# Side-chain swaps in a minibinder against a YugN-like protein

The target was a YugN-like family protein from Paenibacillus.

Target sequence: MIIENSGLIGLQSELHHLDDAADKVGFVRWQWEYYRATYDLKLTDRTTSSDYFLRLNTRAVEGKLESAHAVLNIEAVYIGRATFPHGLDYESPIPKHILEAAEQKLQQLKSLLA

Starting binder: GIIYKEVNAEEMEEIFKEFSPELKKKVAEKMEKMLKGKILETDIKEGKWEVFILKAGKNSYIVEAIRGREEVAVKVSEEKFRELLEKLKKLQ

In silico complex, binder last:
Amino acid sequence: MIIENSGLIGLQSELHHLDDAADKVGFVRWQWEYYRATYDLKLTDRTTSSDYFLRLNTRAVEGKLESAHAVLNIEAVYIGRATFPHGLDYESPIPKHILEAAEQKLQQLKSLLA
Amino acid sequence: GIIYKEVNAEEMEEIFKEFSPELKKKVAEKMEKMLKGKILETDIKEGKWEVFILKAGKNSYIVEAIRGREEVAVKVSEEKFRELLEKLKKLQ
């Protein structure tokens, strides 16, 4: 599922500031290269024992991810059902309470990036 | 550091001409899967090129091409994304 209305898409932040804000909300950064990172937050549906990941897809528009002053752009926001062993299922419906929790986390992040 | 430029669709078509036949094929296959809703994001590495393709919204696609320190990106509607795909396929 793509989340288009978070207010985060197109927001730019220095790496150190985004890392600090994302960490306070509960995101974990996964760095793929010097130019792109994902920030993942796990949400567990206790009724089904299913895990969901709220994902920020980011890219360096200035500098490299080895520098705290690299500037990242938030390009997309996704939520998907975790699949064994390493996949995300973006097609499965997201339970309403999981989507609401995700939206609360995104608004918390947005306020910290302001 | 990285040198980032936002380009238009016509400029990205010119960049497609620099892709190897194998890269063109891989990129076209991933663009088709994305239009079918099978994937939302993909990373393709071939030769000197790295290509990221993302669906950022219902009518928003991003194609990013990286070579060395240079990065170019285009943000397009689904209609333009389909046109880019057809142009890429015609370069084969």

All structures and binding outcomes described here were computed, not measured.

## Mutant 1

Incorporating methionine in place of the binder's Leu40, arginine in place of Lys45 and glutamate in place of Phe52 was predicted to reduce affinity relative to the template, the best design so far. No reliable bound structure emerged. In the template, loop residue Leu40 lay against target Ile2, Tyr78 and Tyr90, Lys45 formed a salt bridge with target Glu33, and Phe52 rested on target Arg36. Trading that aromatic ring for a charge was the most drastic swap and a plausible cause.

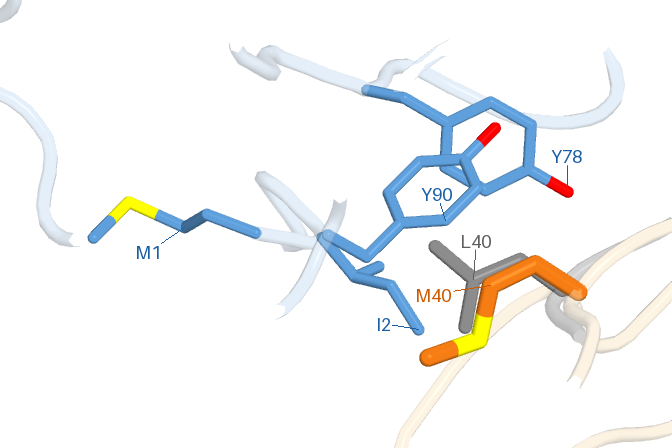
Methionine in place of Leu40 near target Met1, Ile2, Tyr78 and Tyr90, with the old side chain gray, the new one orange and target residues blue. In every panel, a dashed line is a polar contact in that particular model; the text goes by what most predictions agree on, which may be fewer bonds.

## Mutant 2

Bearing glutamine in place of Leu40, asparagine in place of Lys45, and arginine in place of both Leu54 and Gly57, the binder was predicted to bind much less strongly. Its placement was uncertain. Glutamine brought a polar group to a hydrophobic patch, and asparagine could not supply the charge that had paired with target Glu33. Either loss may have contributed.

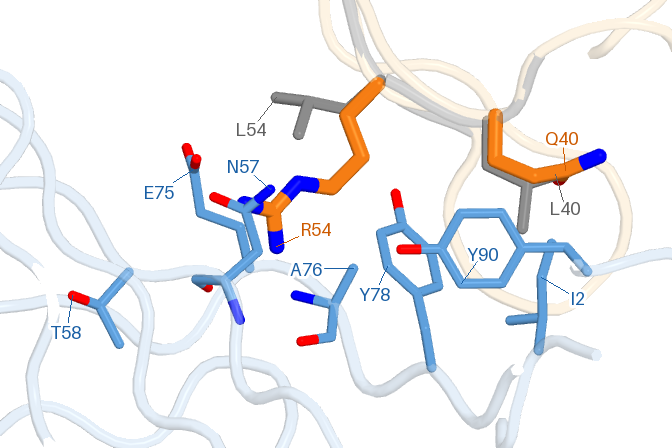
Gln40 and Arg54, overlaid on the earlier pose, near target Ile2, Asn57, Glu75 and Tyr78.

## Mutant 3

Here aspartate in place of both Gly37 and Ala56, with valine in place of Glu64, sharply lowered predicted binding and left no trustworthy pose. Glu64, in the binder's fourth strand, had formed a salt bridge with target Arg59 that valine could not replace. The new aspartates may also have been repelled, since position 37 lay near target Glu91 and position 56 near target Glu4 and Glu75.

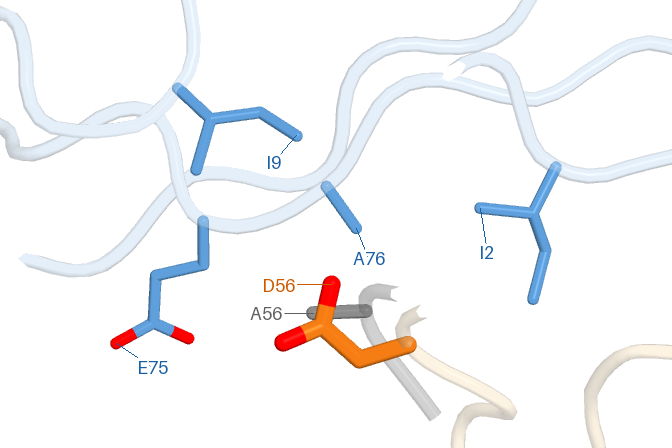
Aspartate in place of Ala56, near target Ile2, Ile9, Glu75 and Ala76.

## Mutant 4

The next mutant carried arginine in place of Lys38, proline in place of both Leu40 and Ala56, and tryptophan in place of Lys58. The computed verdict was a severely impaired binder, with no dependable pose. The backbones of Leu40 and Lys58 had hydrogen-bonded to target Tyr78 and Glu4, respectively. Proline lacks an amide hydrogen and fits poorly in strands, so the prolines may have disturbed this backbone pairing.

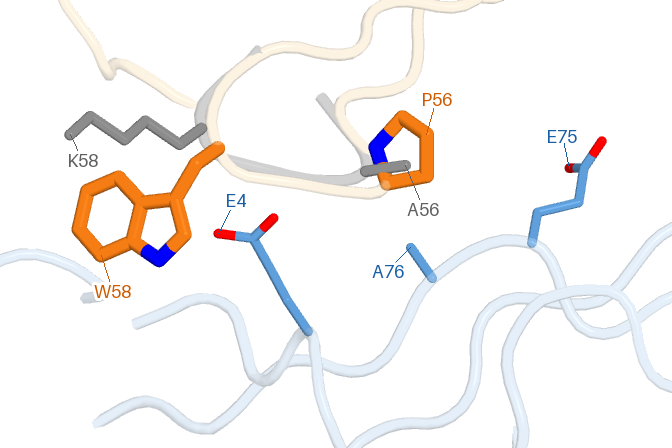
Pro56 and Trp58, overlaid on the earlier pose, near target Glu4, Glu75 and Ala76.

## Mutant 5

The mutant with glycine in place of both Ala9 and Glu41, and phenylalanine in place of both Leu54 and Lys55, was a far weaker predicted binder than the template. It could not be placed with confidence. Glu41, in the second strand, had formed a salt bridge with target Arg55 and hydrogen bonds with target Asn57 and Tyr90. Removing so well connected a side chain was probably costly, although the other swaps could have contributed.

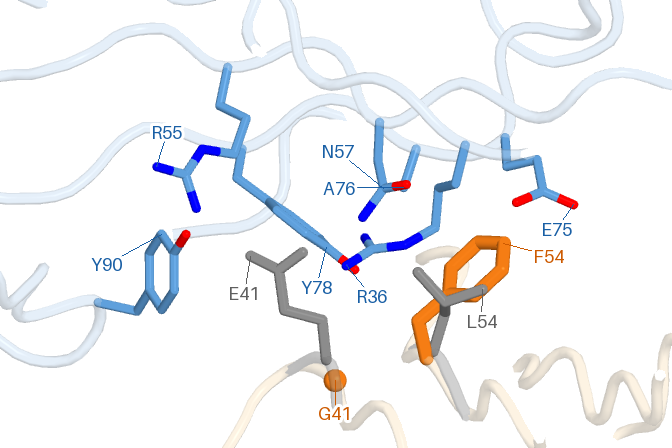
Gly41 and Phe54, overlaid on the earlier pose, near target Arg55, Asn57, Tyr78 and Tyr90.

## Mutant 6

With arginine in place of the binder's Ile2 and asparagine in place of Glu50, the computed outcome was positive for binding, and this mutant became the template. Glu50, in the third strand, had sat close to the like charge of target Glu33. Neutral asparagine hydrogen-bonded to that residue instead, apparently turning a repulsion into an attraction.

Near the binder's N terminus, Arg2 kept isoleucine's contact with target Tyr35 and added hydrogen bonds to the backbone of target Ala60 and Gly63, though it approached the positive target Arg59. Elsewhere, binder Glu64 gained a salt bridge with target Arg36. The benefit could not be assigned to either swap alone.

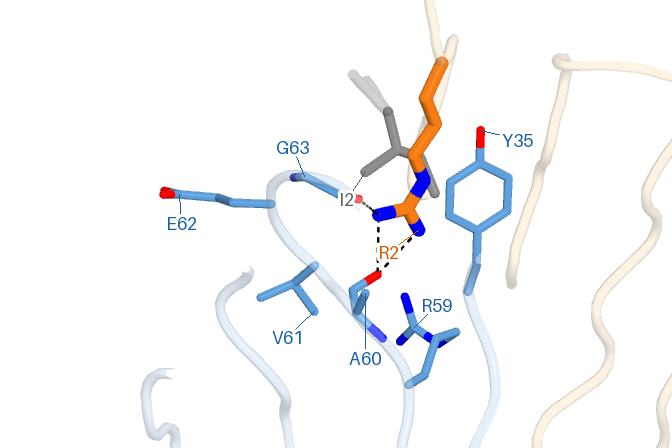
Arginine in place of Ile2, near target Tyr35, Arg59, Ala60 and Gly63.

## Mutant 7

Incorporating tyrosine in place of Arg2, valine in place of Asp43, serine in place of Asn50 and lysine in place of Glu71 reduced predicted affinity. Tyr2 still touched target Tyr35 but lacked arginine's hydrogen bonds to the target backbone, and the shorter Ser50 no longer reached target Glu33. Lys71 settled against target Tyr35, which apparently did not compensate.

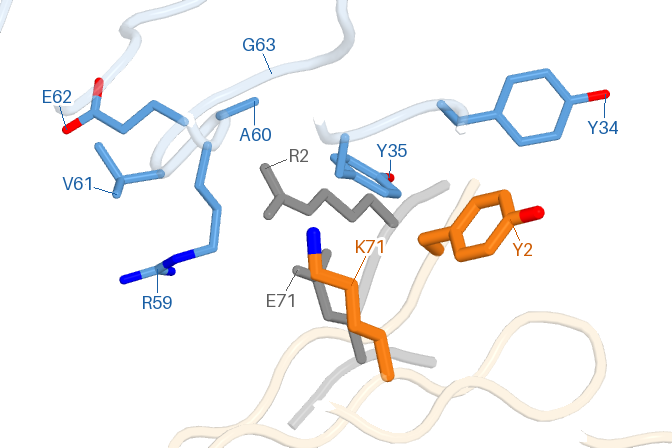
Tyr2 and Lys71 of the binder, near target Tyr35, Arg59, Ala60 and Gly63.

## Mutant 8

Bearing isoleucine in place of Glu41, tyrosine in place of both Phe52 and Ala73, and glutamine in place of Glu71, the binder bound less strongly in the model. Ile41 only grazed target Asn57 and Tyr78, forfeiting the salt bridge and hydrogen bonds of glutamate. Tyr52 gained a hydrogen bond to target Asn57 and Tyr73 leaned on target Arg59, but binder Arg2 lost its bonds to the target backbone. The result suggested that hydrophobic bulk was a poor substitute for the polar network at position 41.

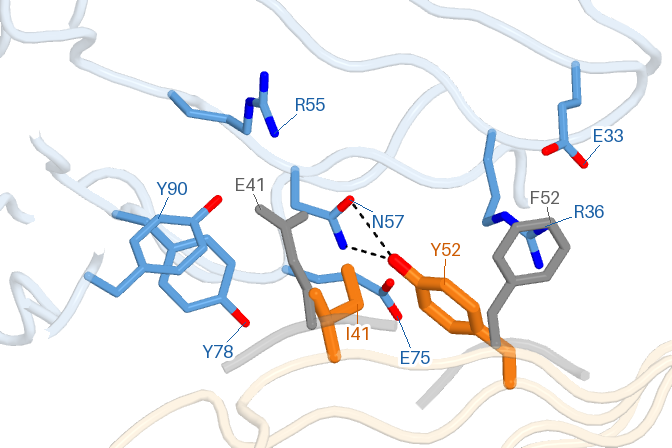
Ile41 and Tyr52 of the binder, near target Arg36, Arg55, Asn57 and Tyr78.

## Mutant 9

Here tryptophan in place of Tyr4, serine in place of Asp43, alanine in place of Gly57 and glycine in place of Glu71 greatly raised predicted binding. All were carried into the new template. Tyr4, in the first strand, had engaged only target Arg59. The larger indole spread across target Tyr35, Arg59 and Val61, and Trp4 hydrogen-bonded to the backbone of target Ala60. Its broad ring and NH donor seemed well suited to this mixed surface.

Ala57 added packing against target Glu4, while Ser43 and Gly71 made no lasting contact. Binder Glu6 gained a salt bridge with target Arg59, and binder Ile66 met target Tyr35, although Arg2 lost its hold. Tryptophan was the likeliest contributor, but it was not tested alone.

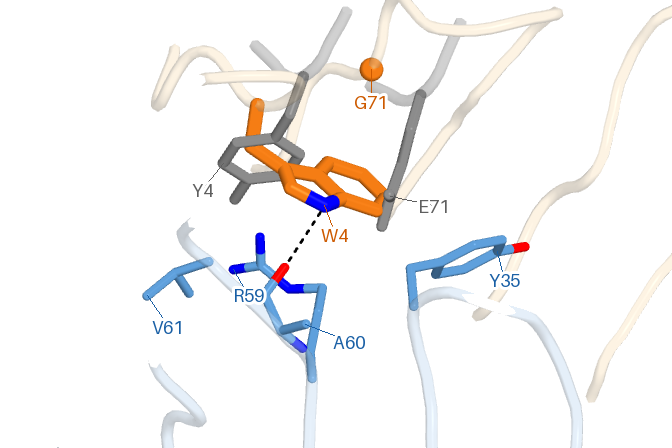
Trp4 and Gly71 of the binder, near target Tyr35, Arg59, Ala60 and Val61.

## Mutant 10

The next mutant had isoleucine in place of Arg2 and glutamate in place of both Lys36 and Ser43. The computed verdict was an improved binder, which became the template. Arg2 had been left without a steady partner, whereas the restored isoleucine nestled against target Tyr34 and Tyr35. Glu43, longer than serine, reached from the second strand to hydrogen-bond with target Trp32 and Tyr35. These gains apparently outweighed its closeness to the negative target Glu33. Helical position 36 made no stable contact before or after.

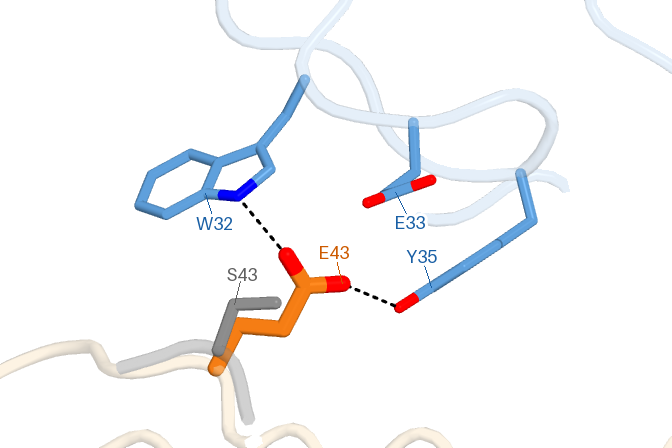
Glutamate in place of Ser43, near target Trp32, Glu33 and Tyr35.

## Mutant 11

The mutant with lysine in place of Leu40, arginine in place of Leu54, and glutamate in place of both Ile62 and Ile66 was predicted to be a far weaker binder than the template. No convincing pose was found. Every swap put a charge where a hydrophobic side chain had packed: Leu40 on the patch around target Tyr78, Leu54 and Ile62 on target Glu75, and Ile66 on target Tyr35. Burying these charges was probably unfavorable, and Glu62 may also have been repelled by target Glu75.

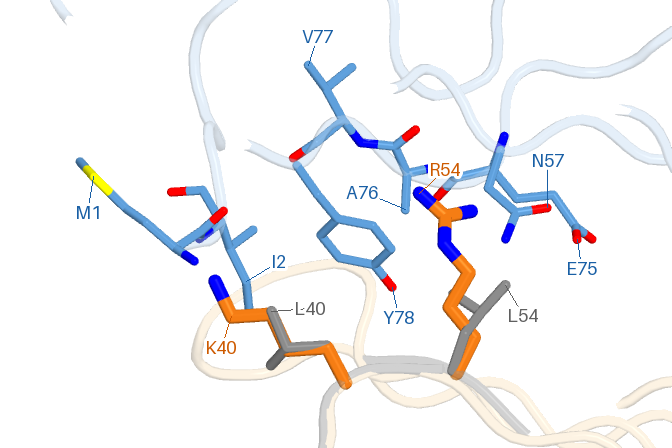
Lys40 and Arg54, overlaid on the earlier pose, near target Met1, Ile2, Glu75 and Tyr78.

## Mutant 12

With valine in place of the binder's Ile2, phenylalanine in place of Asn50, methionine in place of Ala57 and aspartate in place of Glu64, the computed outcome was negative for binding. The shorter Asp64 kept the salt bridge to target Arg36 but lost the one to target Arg59, suggesting that reach mattered as well as charge. Val2 lost target Tyr34. Phe50 lay against target Glu33, without the hydrogen bond that Asn50 made to target Tyr35 in this template. Met57 added a contact with target Ile9, seemingly too little to compensate.

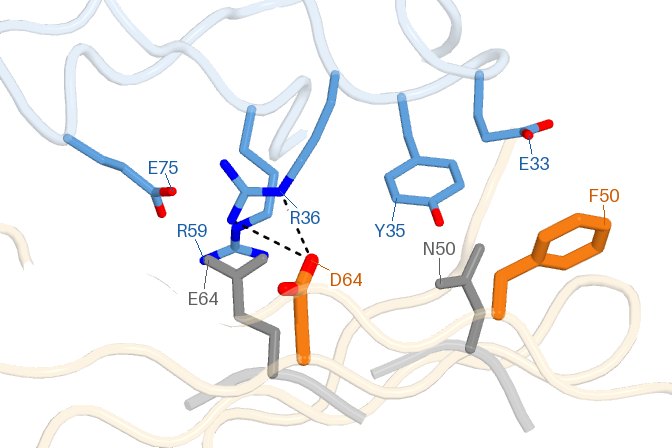
Asp64 and Phe50 of the binder, near target Glu33, Tyr35, Arg36 and Arg59.

## Mutant 13

Incorporating phenylalanine in place of Lys45, leucine in place of Ala56, and valine in place of both Ile62 and Ala73 was predicted to reduce affinity greatly. Phe45 gave up the salt bridge to target Glu33, and the smaller Val62 fell short of target Glu75. Leu56 and Val73 added bulk without firm contact. Binder Glu6 also lost its salt bridge to target Arg59, so the damage seemed to extend beyond the swapped sites.

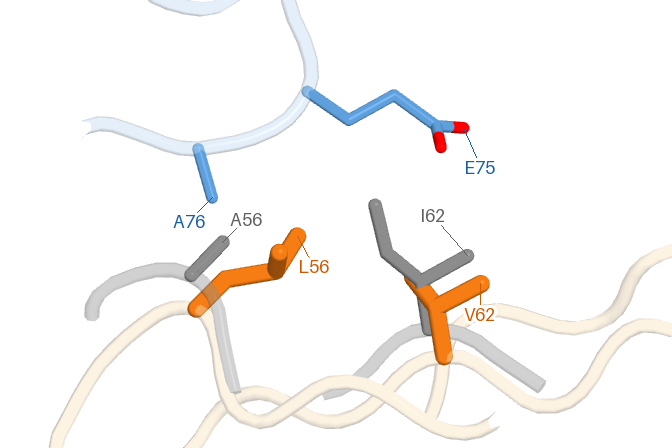
Leu56 and Val62 of the binder, near target Glu75 and Ala76.

## Mutant 14

Bearing tyrosine in place of Trp4, valine in place of Thr42, aspartate in place of Glu43 and glutamate in place of Asn50, the binder was expected to bind much less strongly. Tyr4 retained target Arg59 but lost target Val61 and the hydrogen bond to target Ala60. Asp43, apparently too short, no longer bonded to target Trp32 or Tyr35. Glu50 still bonded to target Tyr35 but brought a negative charge back beside target Glu33. Position 42 stayed clear of the interface.

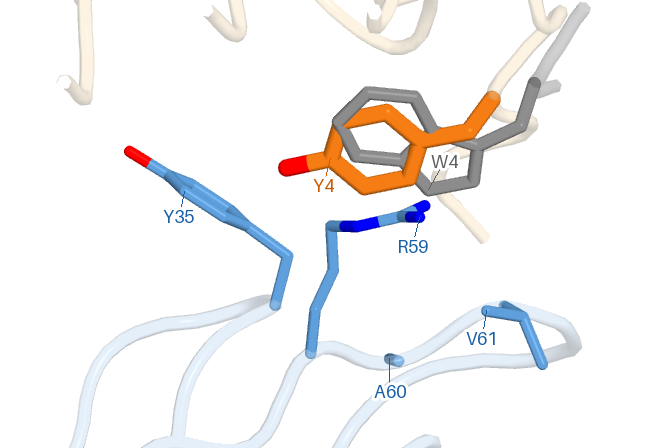
Tyrosine in place of Trp4, near target Tyr35, Arg59, Ala60 and Val61.

## Mutant 15

Here tyrosine in place of Trp4, serine in place of Leu40, aspartate in place of Glu41 and glutamate in place of Asn50 steeply lowered predicted binding and left the pose unresolved. The swaps at positions 4 and 50 repeated those of mutant 14. In addition, serine was probably too small and polar to cover leucine's hydrophobic patch, and aspartate may have been too short to reach target Arg55, Asn57 and Tyr90 together.

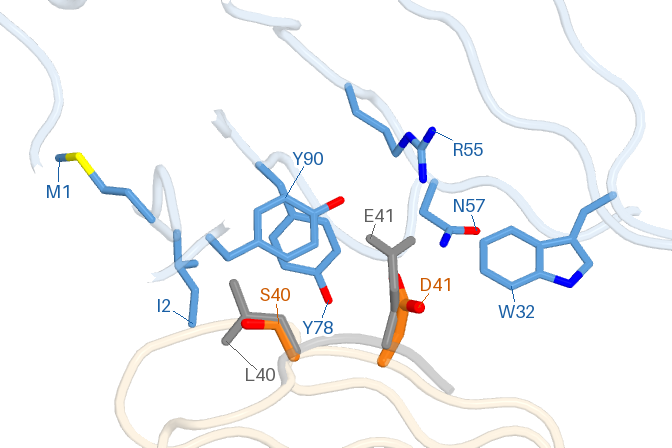
Asp41 and Ser40, overlaid on the earlier pose, near target Ile2, Arg55, Asn57, Tyr78 and Tyr90.

## Mutant 16

The next mutant carried tyrosine in place of Gly1, leucine in place of Asn50 and glutamine in place of Glu64. The computed verdict was a severely impaired binder. Gln64 hydrogen-bonded to target Arg36 and Glu75 but, being neutral, lost the salt bridges to target Arg36 and Arg59. Together with mutant 12, this suggested a need for both charge and length. Leu50 touched target Tyr35 without hydrogen-bonding to it. Tyr1 gained a contact with target Gly63, while neighboring Ile2 slipped off target Tyr35.

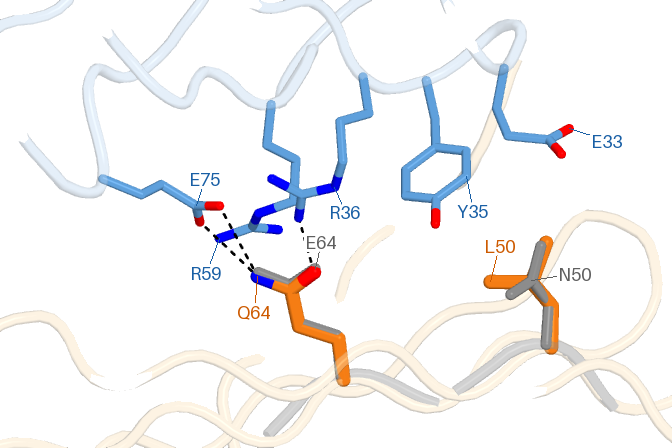
Gln64 and Leu50 of the binder, near target Tyr35, Arg36, Arg59 and Glu75.

## Mutant 17

The mutant with threonine in place of the binder's Ile2, methionine in place of both Leu40 and Ile62, and valine in place of Lys55 was a much weaker predicted binder than the template. The smaller, more polar Thr2 only brushed target Tyr34 and Tyr35. Met40 kept most of leucine's contacts but lost target Met1, and adjacent Glu41 drew away from target Trp32 and Tyr90. Val55 and Met62 preserved the earlier contacts, which pointed tentatively to positions 2 and 40.

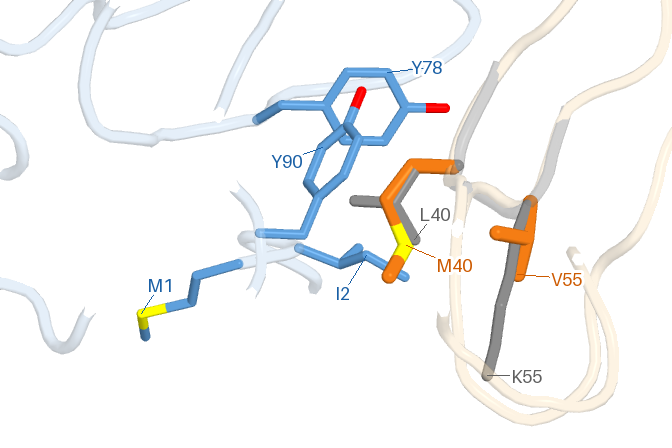
Met40 and Val55 of the binder, near target Met1, Ile2, Tyr78 and Tyr90.

## Mutant 18

With lysine in place of Leu40 and tryptophan in place of Phe52, the computed outcome was strongly negative for binding. Lys40 kept its backbone hydrogen bond and most of its packing but lost target Met1, while Trp52 touched target Trp32 and Arg36 as phenylalanine had. Binder Glu41 no longer packed against target Trp32 or Tyr90, and binder Glu43 lost its hydrogen bond to target Trp32. These modest changes did not fully explain so large a drop.

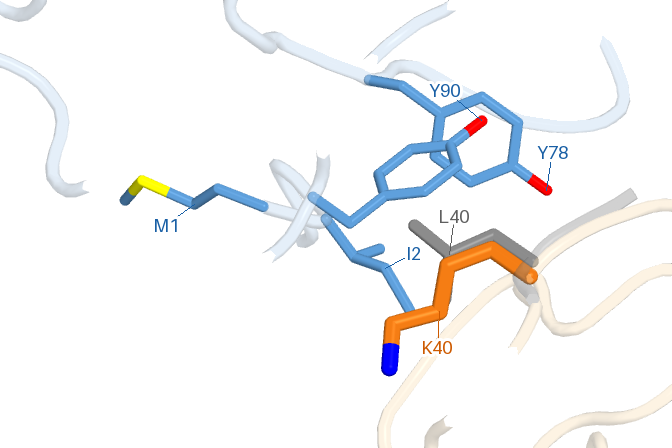
Lysine in place of Leu40, near target Met1, Ile2, Tyr78 and Tyr90.

## The best design and the target's preferences

Mutant 10 was the best design, with a confidently modelled interface and far better predicted binding than the start. Its new residues were Trp4, Glu36, Glu43, Asn50, Ala57 and Gly71.

Final binder: GIIWKEVNAEEMEEIFKEFSPELKKKVAEKMEKMLEGKILETEIKEGKWNVFILKAAKNSYIVEAIRGREGVAVKVSEEKFRELLEKLKKLQ

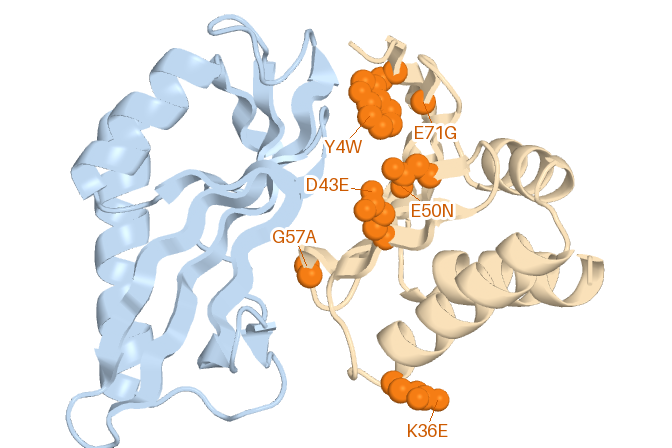
The final complex, with the target pale blue, the binder pale orange and side chains that differ from the start as orange spheres.

Because swaps came in groups, the preferences at single positions remained inferences. The predictions favored tryptophan at binder position 4, covering target Arg59 and Val61, and alongside it isoleucine at position 2 against target Tyr34 and Tyr35. They also favored leucine at 40 on the patch around target Tyr78, phenylalanine at 52, and hydrophobic side chains at 54, 62 and 66. Backbone hydrogen bonds from positions 40 and 55 to target Tyr78, and from 58 to target Glu4, supported this packing.

Among polar residues, the predictions favored full-length glutamates: at 41 for target Arg55, Asn57 and Tyr90, at 43 for target Trp32 and Tyr35, and at 64 for target Arg36 and Arg59, the latter also paired with binder Glu6. Near target Glu33, they favored lysine at 45 and neutral asparagine at 50. They argued against shortening or neutralizing the interface glutamates, putting charges on the hydrophobic contacts, introducing proline near the backbone pairing, and replacing the small alanine at 56.